Redesigning a nanobody against a Bacteroidota cofactor biosynthesis domain

The starting design is a nanobody that sits with all three CDR loops against its target, a dinitrogenase iron-molybdenum cofactor biosynthesis domain-containing protein from Bacteroidota. All structures and effects here are computed predictions, with nothing measured. Numbering runs sequentially along each chain, without an antibody scheme.

Target: MTKVAIPIEKDCLSTHFGLCSHYVVFTIEKSKVVEKVKVKPDFTAIEEFPQWLIGMGVTDVVTYKINPVLIPEFIKSKINVFVGTNQIAPDLLVADYINGKLKSNEEILNS

Starting design: QVQLVESGGGLVQPGRSLRLSCAASGYDQFFSRMAWYRQAPGKQRELVASIIFRRYEYYADSVKGRFTISRDNGKNTVYLQMNSLKPEDTAVYYCNVNYRDYWGQGTQVTVSS

CDR1 follows the target's loop from Gly100 to Ser104. CDR2 covers the target's helical Ile71 and Ile75, strand residues Val81 and Val83, and a second helix bearing Glu106 and Leu109. CDR3 lies by the target's Lys78 and Asn80.

The first mutant, R100E, replaces a CDR3 arginine that hydrogen bonds to the target's Tyr97. For predicted binding, it is harmful. The glutamate finds no steady partner, and CDR1 loses some hold on the target's loop. Reversing the charge may disturb how the binder sits.

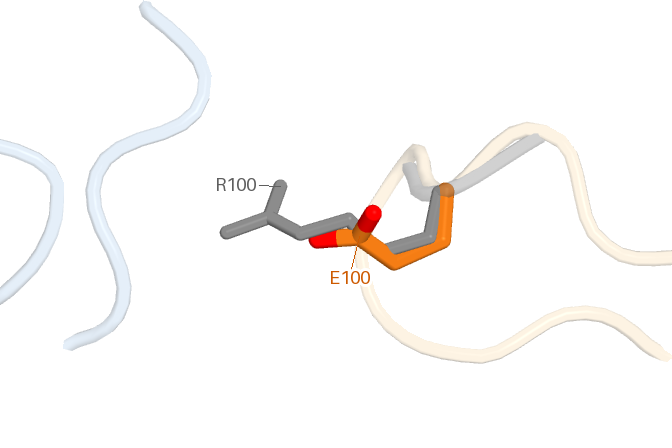
R100E, with the old side chain gray and the new one orange; target residues would be blue, but none is close enough to draw. Throughout, dashed lines are the polar contacts of just the one model drawn; the text goes by what most predictions agree on, which may be fewer bonds.

I52V/Y56Q changes two CDR2 residues: Ile52 touches the target's Ile75, and Tyr56 touches its Ile71 and Ile75. The pair is expected to weaken binding greatly. No reliable pose emerges, perhaps because together they strip too much hydrophobic surface from this patch.

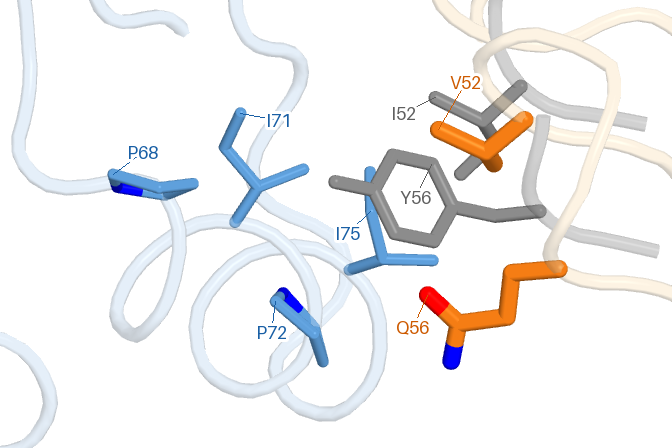
I52V/Y56Q beside the target's Ile71, Pro72 and Ile75.

D28G removes a CDR1 salt bridge to the target's Lys103. Predicted binding afterward is stronger, so this becomes the running best. The glycine only brushes the target's Gly100, and the binder's Phe30 loses a backbone hydrogen bond. The contacts don't explain the gain, though added flexibility might.

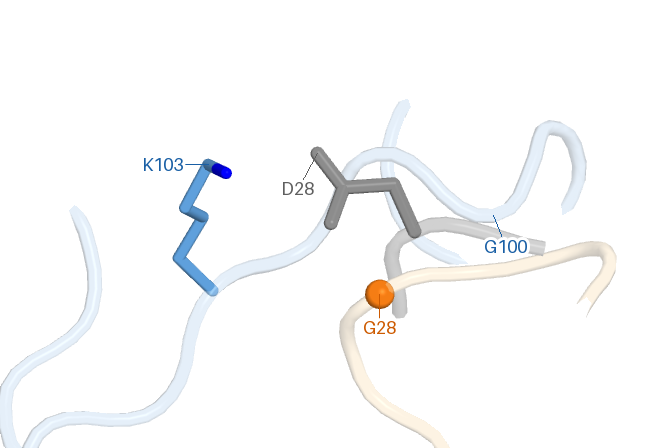
D28G near the target's Gly100 and Lys103.

Q29N/F30S alters CDR1's Gln29, which touches the target's Gly100 and Leu102, and Phe30, now without a steady contact. The pair is modelled as beneficial and is kept. Asn29 nestles against the target's Phe82 and hydrogen bonds to the backbone at Tyr97, Gly100, Lys101 and Leu102, while Ser30 bonds to the backbone at Leu102 and Ser104. Small polar residues probably let the two loops draw close, though the credit can't be divided.

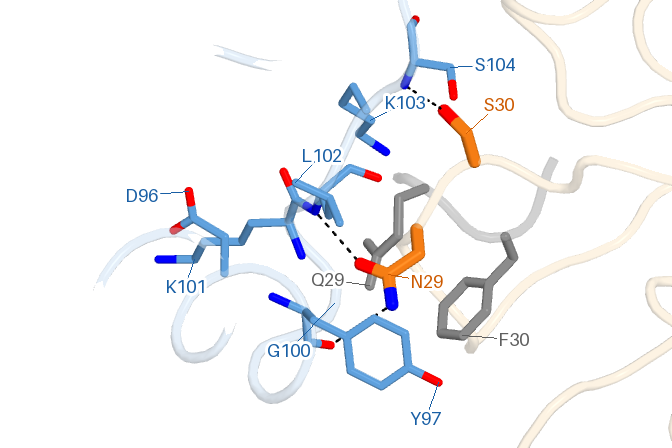
Q29N/F30S with the target's Tyr97 and its Gly100 to Ser104 loop.

Y27V/F53Y changes CDR1's Tyr27, which just grazes the target, and CDR2's Phe53, which lies against its Ile71, Val81, Val83, Glu106 and Leu109. The pair is expected to weaken binding. Val27 remains marginal, while Tyr53 hydrogen bonds to the target's strand backbone but loses packing with Ile71 and Val81. A hydroxyl may suit this greasy site poorly, but either substitution could be responsible.

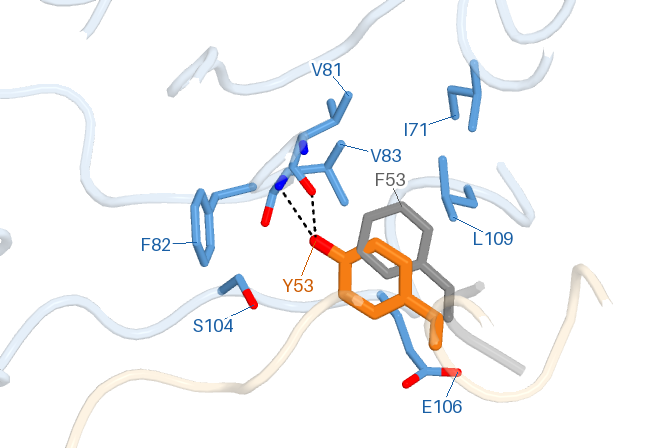
F53Y among the target's Ile71, Val81, Val83 and Leu109.

N98R replaces a CDR3 asparagine resting against the target's Asn80. Computed binding is about the same, and the running best stands. The arginine only skims the target's Lys78, suggesting that the old contact matters little.

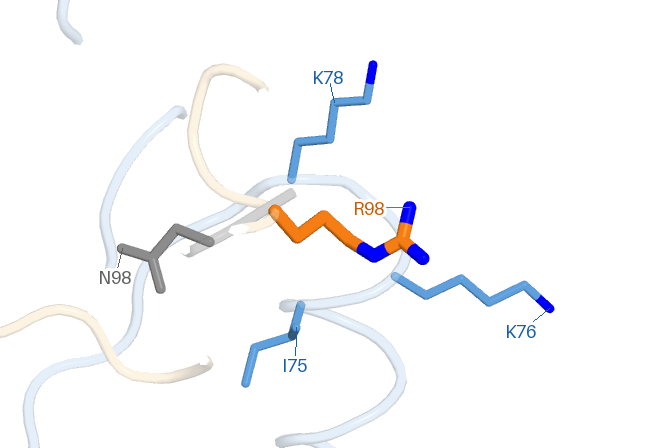
N98R near the target's Ile75, Lys76 and Lys78.

N29F/S30F puts aromatic rings in place of the CDR1 pair that bonds to the target's loop backbone. For predicted binding, this is very harmful. The rings touch the target's Gly100, Leu102 and Lys103, but the pair's hydrogen bonds vanish, and bulk seems a poor replacement.

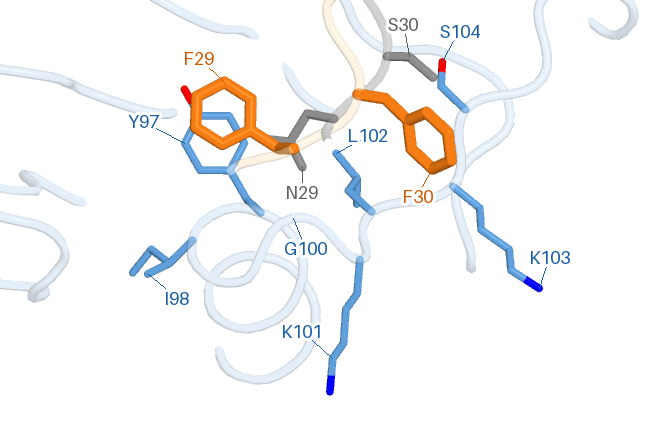
N29F/S30F along the target's Gly100 to Ser104 loop.

I52F enlarges the CDR2 residue touching the target's Ile75. It is expected to improve binding and joins the running best. Phe52 keeps that contact and also reaches the target's Ile71, Asn80 and Val81, probably filling hydrophobic space between helix and strand.

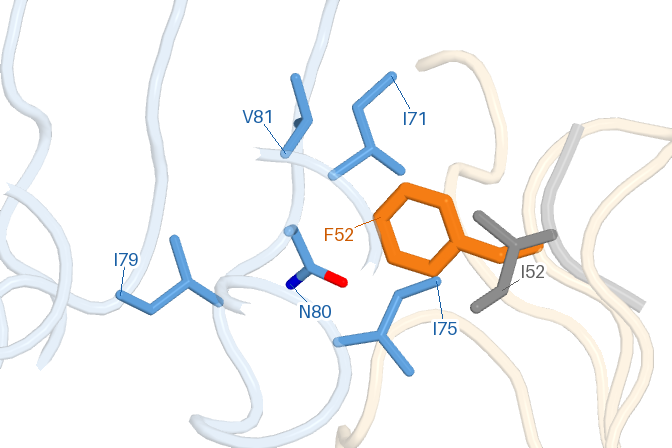
I52F with the target's Ile71, Ile75, Asn80 and Val81.

S30Y replaces the CDR1 serine that touches the target's Phe82 and bonds to its Leu102 and Ser104 backbone. Modelled binding afterward is weaker. The tyrosine meets only the target's Lys103, and neighboring Gly28 and Asn29 lose hydrogen bonds too, as if the ring wedges the loops apart.

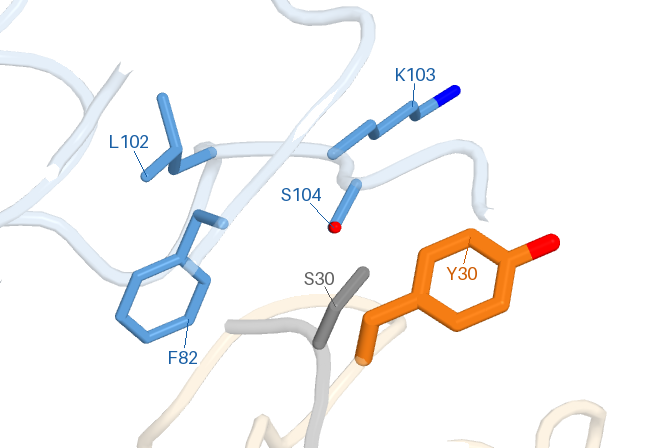
S30Y beside the target's Phe82, Leu102, Lys103 and Ser104.

N29R lengthens the CDR1 residue that bonds to the target's backbone at Tyr97 and Gly100 through Leu102. It is computed to be harmful. Of those bonds, only the backbone link to Gly100 survives, and the arginine lies against the target's Lys103. The site apparently needs asparagine's short amide.

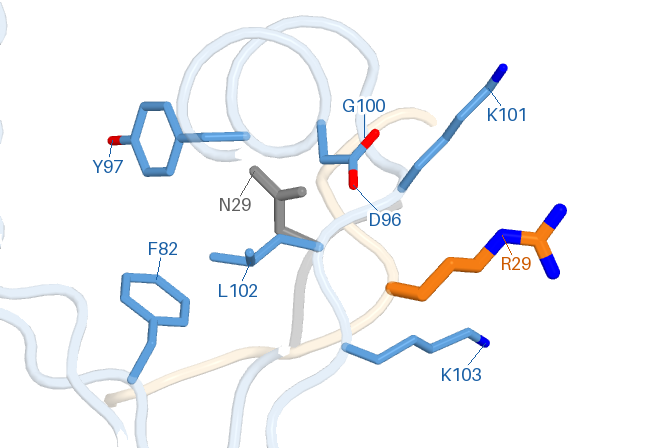
N29R near the target's Tyr97, Gly100, Leu102 and Lys103.

Y56L swaps out the CDR2 ring covering the target's Ile71, Pro72 and Ile75. It is expected to weaken binding sharply. Leucine no longer reaches Ile71, and the binder's Phe52 loses the target's Ile71, Asn80 and Val81. The tyrosine may brace Phe52, which would also fit the earlier mutant containing Y56Q.

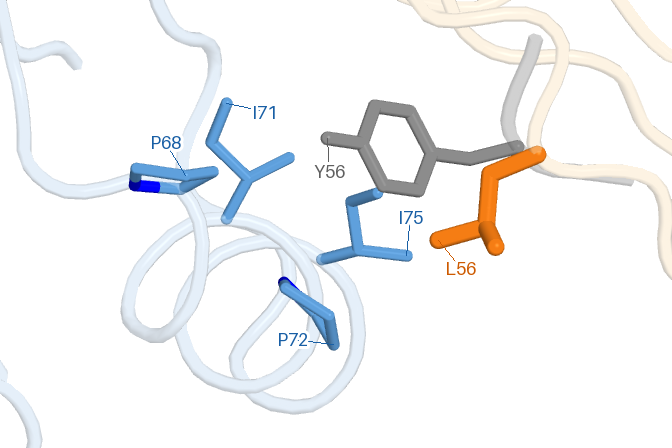
Y56L against the target's Ile71, Pro72 and Ile75.

N98D puts a negative charge on the CDR3 residue that again rests against the target's Asn80, bonding to it through the binder's backbone. Predicted binding is essentially unchanged, so the asparagine stays. Aspartate keeps the same contacts, and the position appears indifferent to charge.

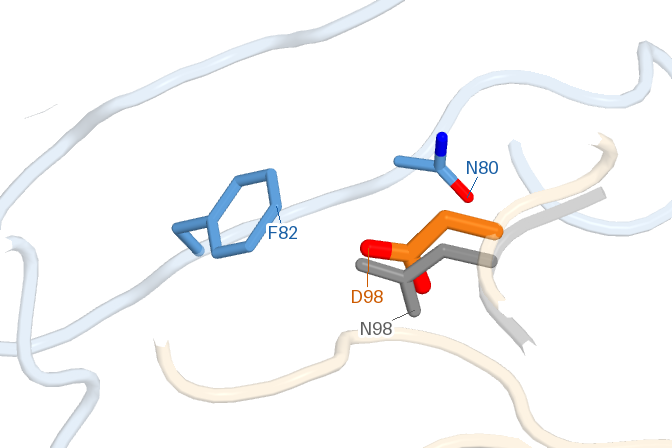
N98D with the target's Asn80 and Phe82.

S30L tries an aliphatic side chain where the binder's serine bonds to the target's Leu102 and Ser104. In the prediction, it is harmful. Leucine touches the target's Phe82 and Leu102 but loses both bonds. As with tyrosine, the likely trouble is added bulk in a tight, polar spot.

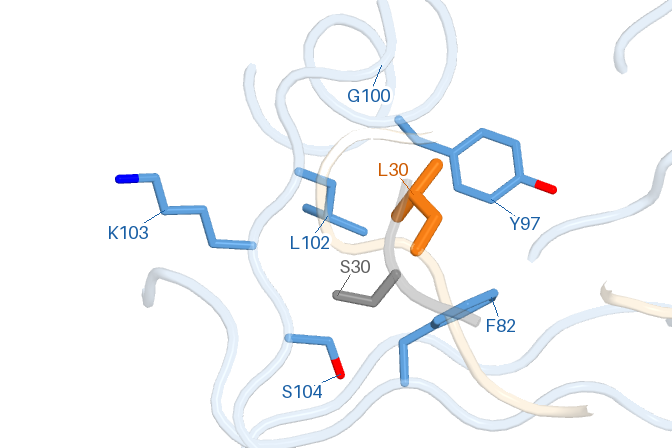
S30L among the target's Phe82, Leu102, Lys103 and Ser104.

Y27N/R33Q changes two CDR1 residues that only graze the target, at Gly100 and Asn80 respectively. The pair is expected to weaken binding. Asn27 has no steady contact and Gln33 remains marginal, while the binder's Ser30, Ser32 and Phe53 lose some packing. The cause is unclear, though both mutants lacking Tyr27 fare worse, so it may support the loop.

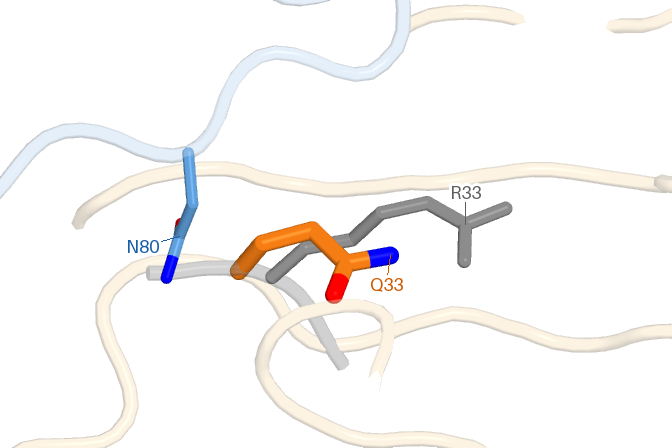
R33Q near the target's Asn80.

F52G/Y99L removes the CDR2 ring between the target's helix and strand, along with a CDR3 tyrosine that bonds to its Ile75 backbone and touches Lys78 and Asn80. Computed binding is much weaker. The pose shifts, Gly52 leaves the hydrophobic patch uncovered, and Leu99 touches the target's Ile75 and Lys78 without the bond. Losing Phe52 is a plausible cause, but is not isolated.

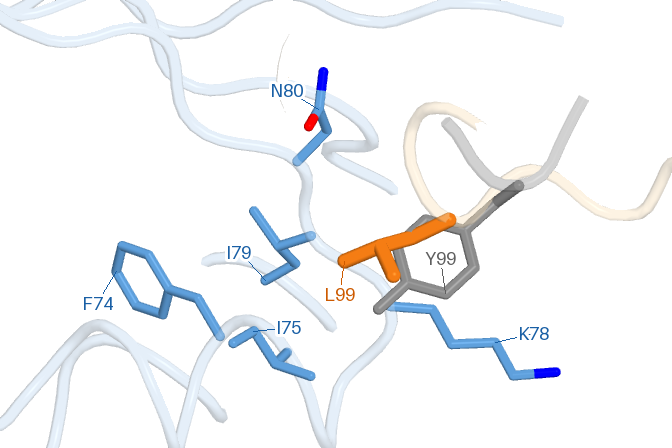
Y99L beside the target's Ile75, Lys78 and Asn80.

R33Q/N98P changes CDR1's Arg33 and CDR3's Asn98, both by the target's Asn80, which the former grazes and the latter bonds to. For predicted binding, the pair is beneficial, and it is kept. Gln33 now lies against the target's Ile75 and bonds to its backbone, Pro98 meets its Lys78, and the binder's Ser30 and Ser32 gain hydrogen bonds to Asn80. Gln33 made no such bond alongside Y27N, so proline may help position it, though neither was tried alone.

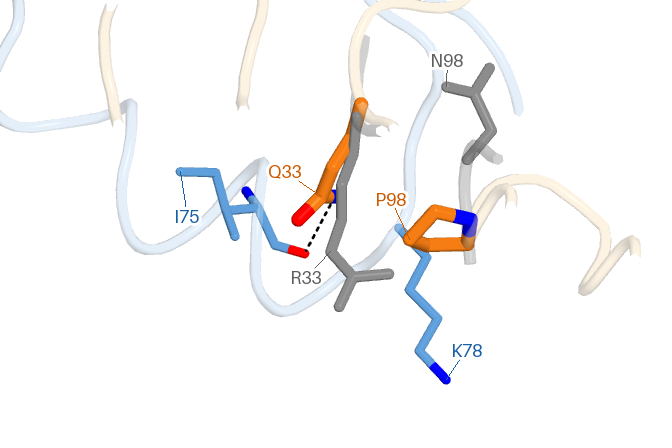
R33Q/N98P with the target's Ile75 and Lys78.

The overall best design carries D28G/Q29N/F30S/R33Q/I52F/N98P. It has a confidently modelled interface and is predicted to bind far better than the start.

Final design: QVQLVESGGGLVQPGRSLRLSCAASGYGNSFSQMAWYRQAPGKQRELVASIFFRRYEYYADSVKGRFTISRDNGKNTVYLQMNSLKPEDTAVYYCNVPYRDYWGQGTQVTVSS

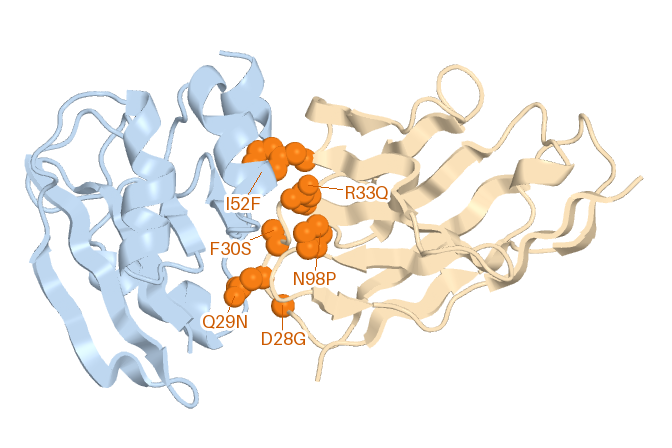
The final complex, target pale blue and binder pale orange, with side chains that differ from the start as orange spheres.

Against the target's Gly100 to Ser104 loop, the predictions favor small residues that can bond to exposed backbone: asparagine at binder position 29 and serine at 30, preceded by glycine at 28. Over the target's Ile71, Ile75, Val81 and Val83, they favor aromatic cover from Phe52 and Tyr56, with Phe53 alongside. Position 98 tolerates either charge and does best as proline paired with Gln33. They disfavor long or bulky side chains at 29 and 30, smaller ones at 52 and 56, and glutamate in place of the binder's Arg100.